# Substitutions in an antibody Fv against ferrous iron transport protein A

The target was bacterial ferrous iron transport protein A, whose residues carry no prefix here: MDSILPTTGTTARVKGYARGDRAGRERLLTMGLTPGTELTVTRVAPMGDPIEIHVRGFALSLRKDEFALLTLEAADQ

The starting Fv, with heavy (H:) and light (L:) chains each numbered sequentially, was: VH: QVQLVQSGAEVKKPGSSVKVSCKASGGTFYKFAIHWVRQAPGQGLEWIGRIILTIDTINYNQKFKGRATITADKSTSTAYMELSSLRSEDTAVYYCARLIYFLLGPRDYWGQGTLVTVSS VL: QIQLTQSPSSLSASVGDRVTITCSASSSVLYVYWYQQKPGKAPKAWIYHTSNLASGVPSRFSGSGSGTDYTLTISSLQPEDFATYYCQQDGGESVTFGGGTKVEIK

A model of the two together, with the target as the first chain:
Amino acid sequence: MDSILPTTGTTARVKGYARGDRAGRERLLTMGLTPGTELTVTRVAPMGDPIEIHVRGFALSLRKDEFALLTLEAADQ
Amino acid sequence: QVQLVQSGAEVKKPGSSVKVSCKASGGTFYKFAIHWVRQAPGQGLEWIGRIILTIDTINYNQKFKGRATITADKSTSTAYMELSSLRSEDTAVYYCARLIYFLLGPRDYWGQGTLVTVSS
Amino acid sequence: QIQLTQSPSSLSASVGDRVTITCSASSSVLYVYWYQQKPGKAPKAWIYHTSNLASGVPSRFSGSGSGTDYTLTISSLQPEDFATYYCQQDGGESVTFGGGTKVEIK
């Protein structure tokens, strides 16, 4: 899949992180967005920022560039 | 393969309610949203609302707030949409759907549709 | 709520013609989706995230646009392309469909 753009209502599993932003990766890890974690996109603002997700029982708000650091796989269909 | 099978056609009188069911099979029911979309004869698609099953969040088209109720029963993998205070303008085919899944292209799945006819 | 306006509402074209249909949003959106619907059948996702073809969609279809203005183009219309095409957006808390564009073959 070439696109990492979020779609509201989808559930995905974190596979890893894009290269090139270690500080961003560390922030995502601190937020609990670790490999194997499932997230659900709950809202995408019309301009693409922010992106609201549900993960580990918490709601988080990510900027588009933070969300883009995640590499995702399909949560089992 | 995900399949969505809806309840059968209904004929209703104005002022009554209808509850359409949508049973999912062939996938993990609670890992995606179920949308409800209707289409009046000869008309376009109209979104009613959705339930995001992983977190039980429901969003409604403002037009249907107060008349539409979306629920789900995870134990039977079935979503429901109830529309109250029916009018002739509510005559339409009602679809349940799992819309676009952003990984690996769109894998949308639609129910077969349920015709609801509202007539006196 | 963001409204989507499709143009034209219908068109007739010949096999081989280039067909372009438009979708205008009342305010900026991140992307749109396109659906194809044939008479008596449920819609099918056709283009997602503005420009990506759904599985099995012929390469003669393309999508483009940004902000408020989006297009679906068929480079060389085929008989099997007669259908109604809908755009859709999913920004904020609601989903909106355009009014549809019916494509008829002359």
């Amino acid at each position: 899949m070439d696109s990492i753009l979020p779609t509201t209502g989808t559930t995905a599993r974190v596979k890893g992180y894009a290269r090139g932003d270690r500080a961003g990766r560390e922030r995502l890890l601190t937020m609990g967005l670790t490999p194997g974690t499932e997230l659900t996109v709950t809202r995408v603002a019309p301009m693409g920022d922010p992106i609201e997700i549900h993960v580990r029982g918490f709601a988080l708000s990510l900027r588009k560039d933070e969300f883009a650091l995640l590499t995702l796989e399909a949560a089992d269909q | 393969q995900v399949q969505l099978v809806q309840s059968g056609a209904e004929v209703k009188k104005p002022g009554s309610s209808v509850k359409v069911s949508c049973k999912a099979s062939g996938g993990t029911f609670y890992k995606f949203a179920i949308h409800w979309v209707r289409q009046a004869p000869g008309q376009g698609l109209e979104w009613i609302g959705r339930i995001i099953l992983t977190i039980d969040t429901i969003n409604y088209n403002q037009k249907f707030k107060g008349r539409a109720t979306i629920t789900a029963d995870k134990s039977t993998s079935t979503a429901y949409m109830e529309l109250s205070s029916l009018r002739s303008e509510d005559t339409a085919v009602y679809y349940c759907a799992r819309l676009i899944y952003f990984l690996l292209g769109p894998r949308d799945y639609w129910g077969q549709g349920t015709l609801v006819t509202v007539s006196s | 709520q963001i409204q989507l306006t499709q143009s034209p509402s219908s068109l007739s074209a010949s096999v081989g013609d280039r067909v372009t249909i438009t979708c205008s949003a009342s305010s900026s959106v991140l992307y749109v989706y396109w659906y194809q619907q044939k008479p008596g059948k449920a819609p099918k996702a056709w283009i997602y995230h503005t420009s990506n073809l759904a599985s099995g969609v012929p390469s003669r279809f393309s999508g483009s646009g940004s902000g408020t203005d989006y297009t679906l183009t068929i480079s060389s219309l085929q008989p099997e392309d007669f259908a109604t095409y809908y755009c859709q957006q999913d920004g904020g808390e609601s989903v909106t469909f355009g009014g549809g564009t019916k494509v008829e073959i002359k």

Nothing was measured at the bench; every structure and every effect on binding was a model's prediction.

## Step 1: L:G92W

L:G92, in CDR-L3, made a backbone-to-backbone hydrogen bond with target V44. With tryptophan there, the Fv was predicted to bind more loosely, and the starting design remained the current lead. The model could not place the variant reliably, so a clash between the indole and the target was only a guess.

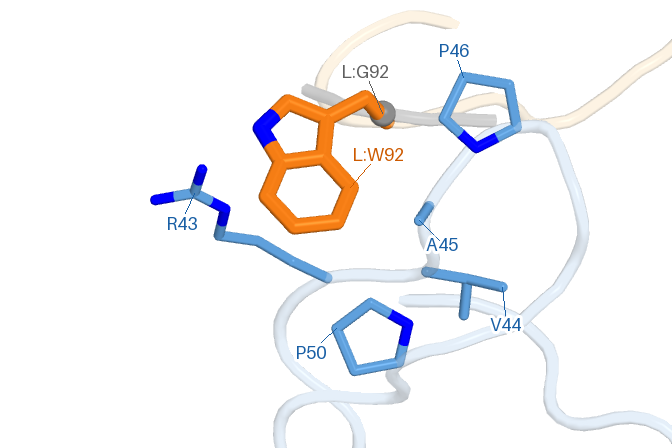
L:G92W near target V44 and P46, with the old residue gray, the new one orange and the target's residues blue. Only one of the repeated predictions is pictured each time, with dashes for its possible hydrogen bonds; a bond that most other predictions lack is treated as absent in the text.

## Step 2: H:I55H

H:I55, in CDR-H2, lay against T42 and H54 on the target's strands. Relative to the current lead, histidine weakened the predicted association and was dropped. No dependable pose emerged, but a flat, polar ring may have fitted that surface less well than an aliphatic side chain.

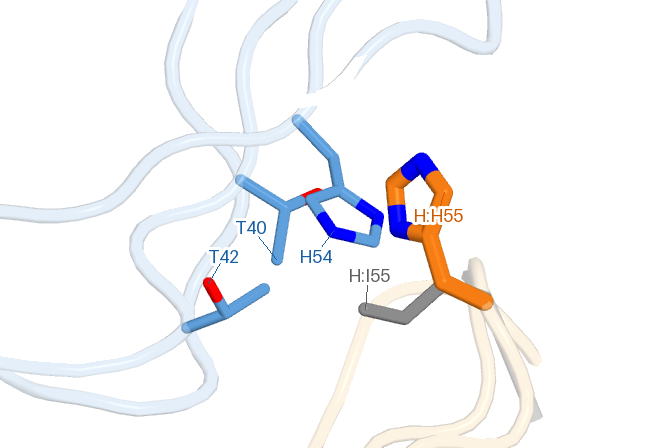
H:I55H with target T40, T42 and H54.

## Step 3: H:I52F

Phenylalanine replaced H:I52, a CDR-H2 residue resting on target G9. Of the two designs, the current lead was the better predicted binder by a wide margin. The variant's binding mode was uncertain. Packing on a glycine means lying close to the main chain, which probably left no room for a phenyl ring.

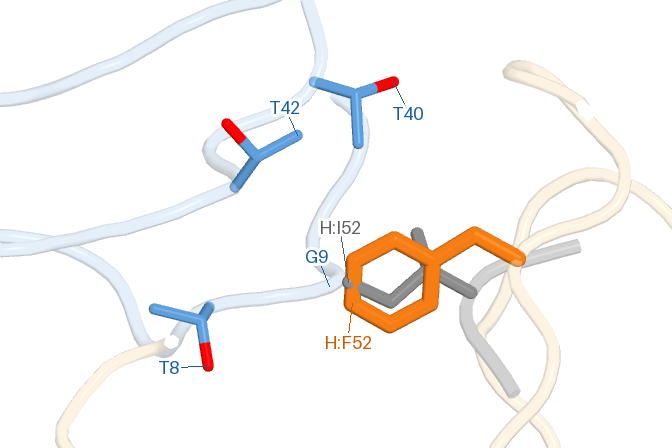
H:I52F with target T8, G9, T40 and T42.

## Step 4: H:K31R

H:K31, in CDR-H1, formed a salt bridge with target E38 while sitting near the like charge of R13. Per the model, arginine probably left recognition intact, and it was not adopted. It kept both charge interactions and added packing on target A75 and D76, suggesting that the charge mattered more than the extra surface.

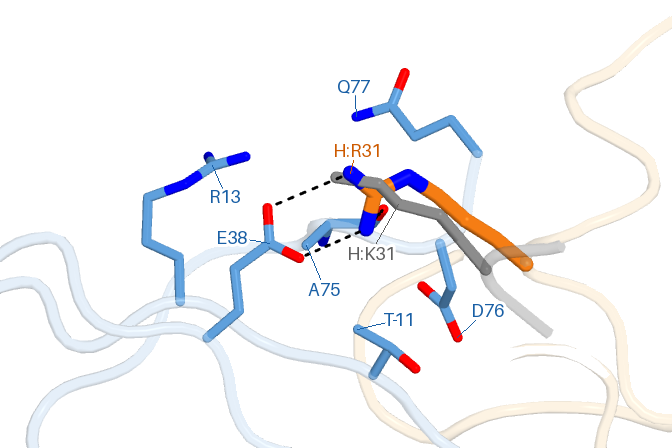
H:K31R among target R13, E38, A75 and D76.

## Step 5: H:A33L

H:A33, in CDR-H1, only grazed target G9. For leucine the model returned impaired binding, so alanine stayed. There was no trustworthy structure to inspect, though the gap beside G9 may have been too narrow for a larger, branched side chain.

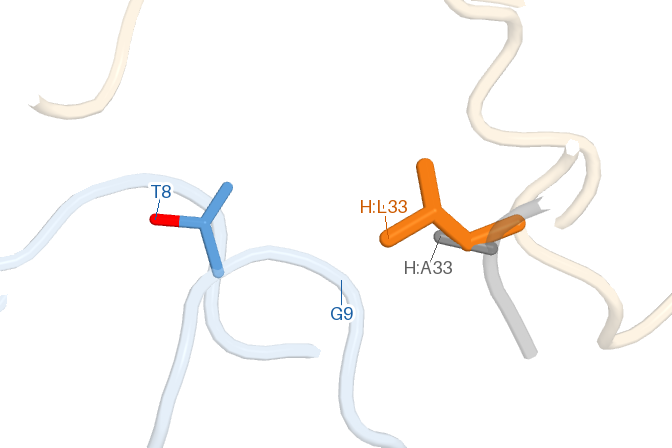
H:A33L beside target T8 and G9.

## Step 6: H:T28R

H:T28, in CDR-H1, shared a main-chain hydrogen bond with the target's terminal Q77. The arginine variant was predicted to bind much like the current lead, which was retained. Arginine lay along target D76 and Q77 and bonded to the Q77 backbone. Chain ends are often mobile, perhaps explaining why these contacts bought nothing.

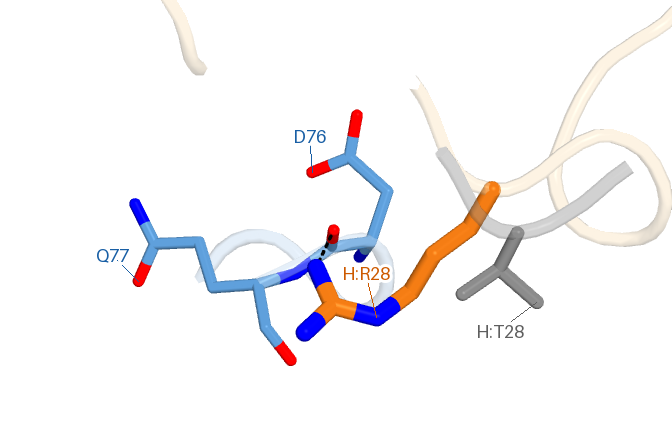
H:T28R with target D76 and Q77.

## Step 7: L:L30A

L:L30, in CDR-L1, packed on target G48 and made a backbone hydrogen bond with P46. Relative to the current lead, alanine strengthened the computed association and was carried forward.

The bond to P46 survived and the methyl group met target M47, while the distant bond between H:T28 and Q77 was lost. The backbone seemed to do the essential work here, and leucine's shape may have hindered the fit against this target loop.

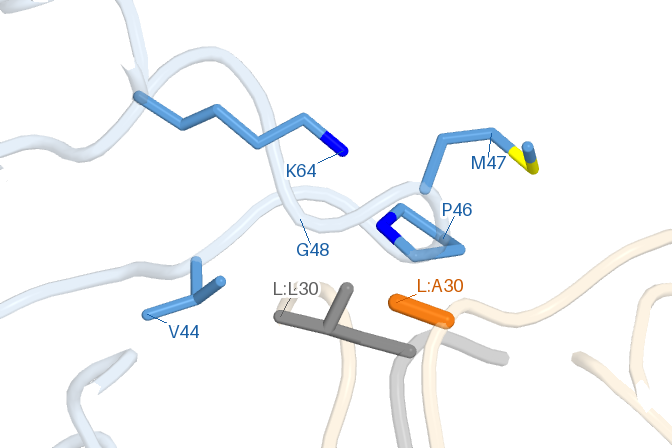
L:L30A against target P46, M47 and G48.

## Step 8: L:G92I

Isoleucine went in at L:G92, the backbone partner of target V44. Between this variant and the current lead, the prediction strongly favored the lead. The complex could not be modelled with confidence. A β-branched residue restricts the main chain and might have prevented the conformation needed to reach V44.

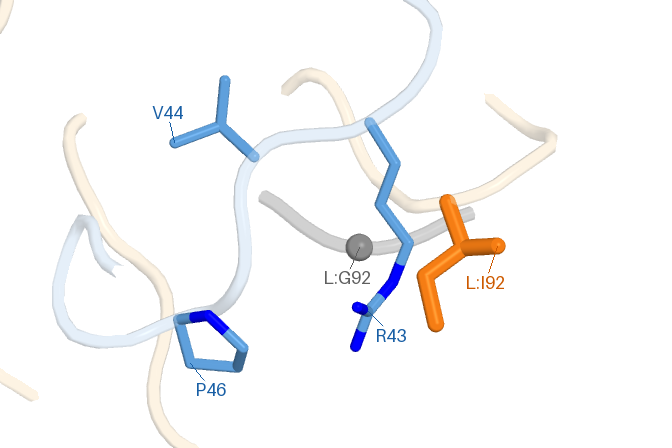
L:G92I near target R43, V44 and P46.

## Step 9: H:K31D

In the current lead, H:K31 paired with target E38 and touched A75. Reversing its charge with aspartate impaired binding in the model, and lysine was kept. No reliable pose was found, but an acid facing E38 would be expected to turn attraction into repulsion, consistent with arginine having been tolerated.

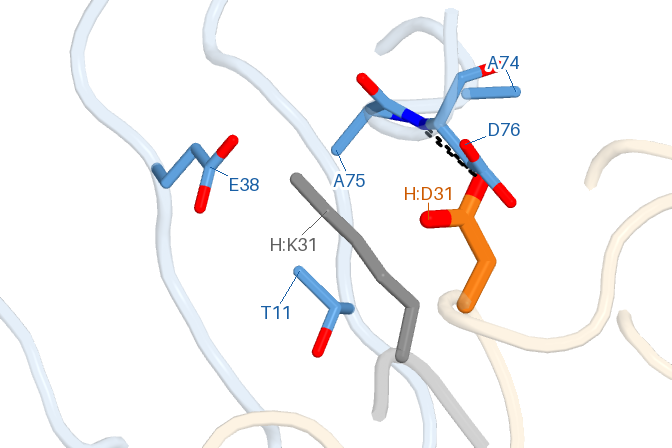
H:K31D with target E38, A75 and D76.

## Step 10: L:A30M

L:A30 held the backbone bond to target P46 and touched M47. With methionine, the Fv was predicted to bind about as tightly as the current lead, so alanine stayed.

Methionine kept the bond and reached target L5, M47, G48 and K64. Elsewhere, H:A33 and H:Y101 gained hydrogen bonds to the target backbone, while L:Y33 lost its bond to T7 and H:T54 its packing on T11. These changes may have cancelled. Since a long, flexible chain was acceptable, leucine's drawback was more likely branching than size.

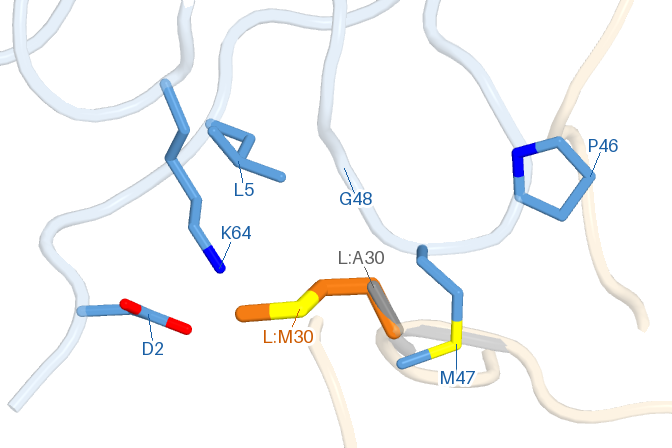
L:A30M among target L5, P46, M47, G48 and K64.

## Step 11: L:G92R

Arginine replaced L:G92, whose main chain bonded to target V44. Relative to the current lead, this greatly weakened the predicted association, and glycine remained. The model settled on no clear pose. Repulsion from nearby target R43 could have added to the cost of putting a side chain there.

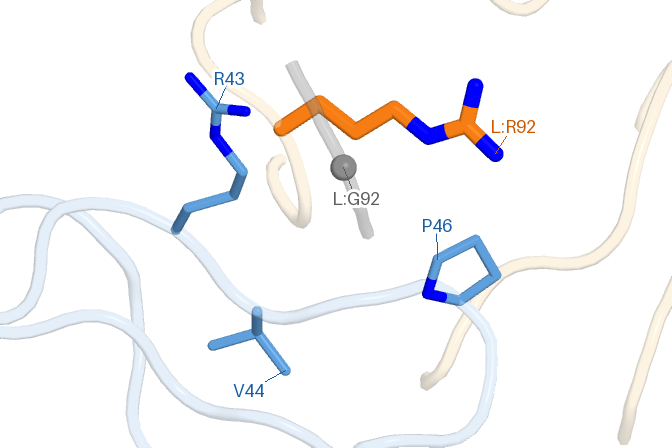
L:G92R beside target R43, V44 and P46.

## Step 12: L:G91T

Threonine replaced L:G91, which brushed target V44, A45 and P46 from CDR-L3. Neither the variant nor the current lead was the better predicted binder, so the lead stood.

Threonine made only glancing contact with target R43. H:R98 gained a bond to the D76 backbone and L:A30 packed on P46, but H:R50 and H:I52 came away from T8 and G9. The interface appeared to have shifted without net benefit.

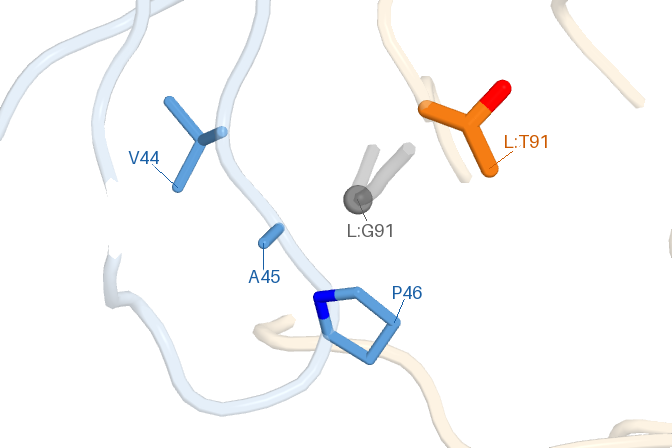
L:G91T with target V44, A45 and P46.

## Step 13: L:G92A

Alanine added just a methyl group to L:G92, at the backbone bond with target V44. Per the model, this probably impaired recognition, and it was not kept. The pose was again uncertain. Since even alanine cost something, and the penalties did not follow size, the position probably needed glycine's backbone freedom or its very close approach.

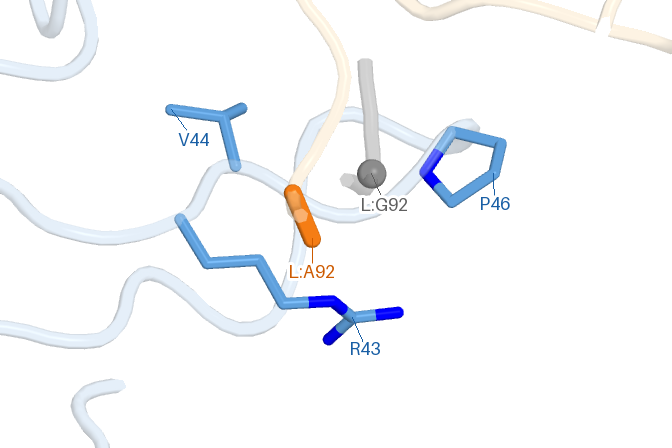
L:G92A near target R43, V44 and P46.

## Step 14: L:G91A

Alanine next replaced L:G91, which lay at the edge of contact with target V44, A45 and P46. The model returned improved binding, and the variant became the current lead.

The methyl group packed on P46. H:A33 also closed onto target G9 and L:H49 engaged I4 and the L5 backbone, although H:F102 lost I4. A small apolar group seemed to suit the proline ring, a contact the larger, polar threonine had not made.

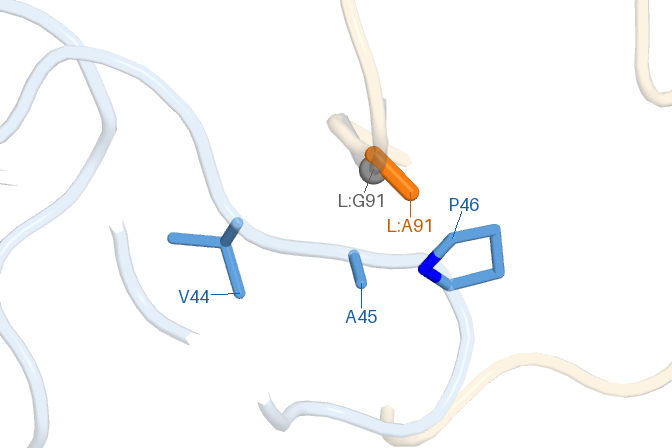
L:G91A with target V44, A45 and P46.

## Step 15: H:L99M

H:L99, in CDR-H3, hydrogen-bonded through its backbone to target T7. The methionine variant was predicted to bind more loosely than the current lead and was set aside.

Methionine made no persistent target contact. H:A33 lost its packing on G9 and L:H49 on I4, though H:T54 gained some on T40. Leucine may have braced the loop so that its backbone could meet the target.

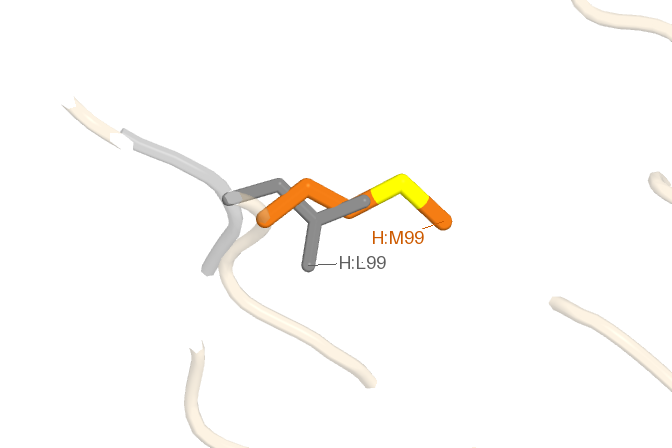
H:L99M in close-up, with no target residue near enough to draw.

## Step 16: H:D108N

H:D108, in CDR-H3, had no stable contact with the target. Relative to the current lead, asparagine greatly strengthened the predicted association and was carried forward.

Asparagine had no stable contact either. Elsewhere, H:F102 packed on target I4 and L5 and H:T28 recovered its bond to Q77, while L:H49 lost its bond to the L5 backbone. Direct contacts did not explain the gain. Removing the charge may have repositioned CDR-H3 or eased the approach of the target's acidic C-terminal stretch.

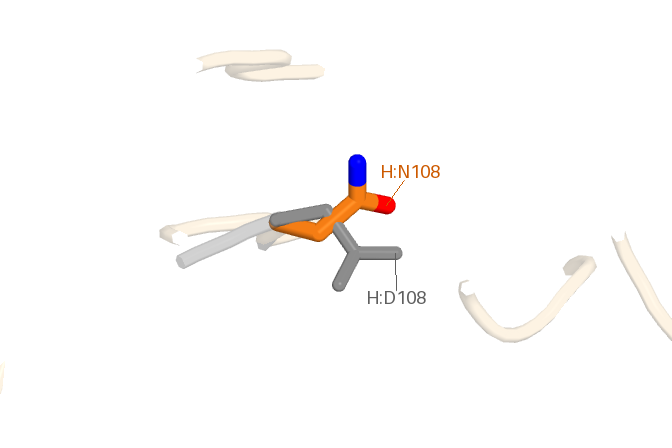
H:D108N in close-up, with no target residue within drawing range.

## Step 17: H:L103K

Lysine replaced H:L103, a CDR-H3 residue lying across the target strand at L72, E73 and A74. Of the two designs, the current lead was the better predicted binder and was retained.

Lysine formed a salt bridge with target D2 and bonded to the L72 backbone, but approached the like charge of K15. Although H:I100 and H:Y101 gained contacts, H:F102 lost I4, L5 and F67. The new polar interactions apparently did not repay the lost hydrophobic packing.

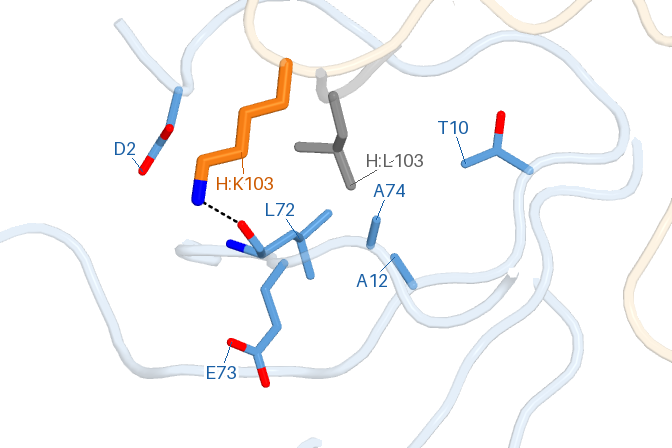
H:L103K with target D2, L72, E73 and A74.

## Step 18: L:V29Y

L:V29, in CDR-L1, only skimmed target P46 and M47. Per the model, tyrosine probably impaired recognition, so the current lead kept valine.

Tyrosine packed on P46, and heavy-chain contacts appeared at target T7, T11 and A12, but H:F102 left I4 and L5 and H:T28 lost its bond to Q77. The added bulk may have tilted the target, disturbing distant parts of the interface.

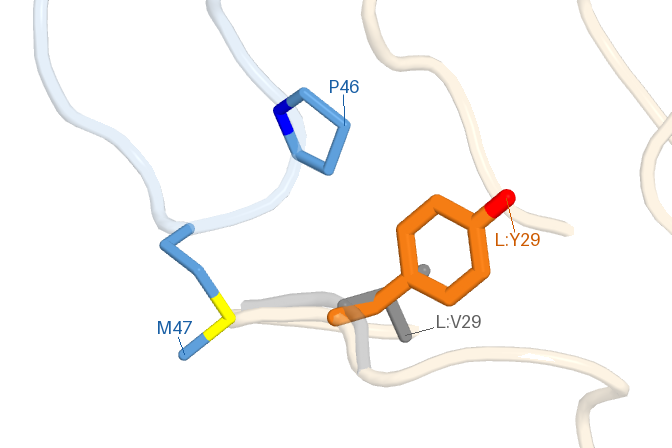
L:V29Y beside target P46 and M47.

## The design with L:L30A, L:G91A and H:D108N

The best design overall carried these three substitutions and was predicted to bind far better than the start, with a confidently modelled interface.

Its sequence was: VH: QVQLVQSGAEVKKPGSSVKVSCKASGGTFYKFAIHWVRQAPGQGLEWIGRIILTIDTINYNQKFKGRATITADKSTSTAYMELSSLRSEDTAVYYCARLIYFLLGPRNYWGQGTLVTVSS VL: QIQLTQSPSSLSASVGDRVTITCSASSSVAYVYWYQQKPGKAPKAWIYHTSNLASGVPSRFSGSGSGTDYTLTISSLQPEDFATYYCQQDAGESVTFGGGTKVEIK

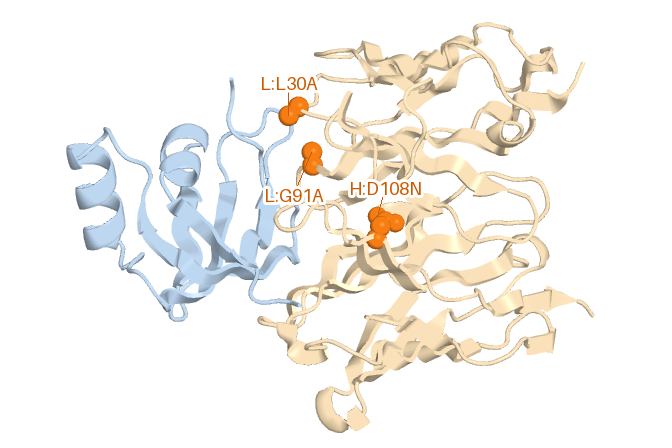
The whole final complex, with the target pale blue, the Fv pale orange and the side chains from L:L30A, L:G91A and H:D108N as orange spheres.

## What this target wanted from a binder

Along target V44 to M47, the predictions favored a close main-chain approach by the light chain, with L:G92 bonded to V44 and L:A30 to P46. Glycine was preferred to everything tried at L:92. Alanine suited L:91, and either alanine or methionine suited L:30.

In the heavy chain, they favored compact aliphatic residues, with H:A33 and H:I52 over target G9 and H:I55 on T42 and H54, and a positive charge at H:31 facing E38. CDR-H3 supplied broad hydrophobic contact. H:L103 lay on target L72 to A74, and H:F102, which was never varied, sat among I4, L5, P6, T10, F67 and L72. Behind those contacts, the model preferred leucine at H:99 and neutral asparagine at H:108, and in the final structure H:R98 and H:R107 both paired with target D76.

The predictions argued against a side chain at L:92, added bulk at H:33, H:52 or L:29, histidine at H:55, an acid at H:31 or H:108, and lysine at H:103. Longer side chains that merely reached more of the target brought no predicted gain, whereas small changes that appeared to improve the fit or the charge did.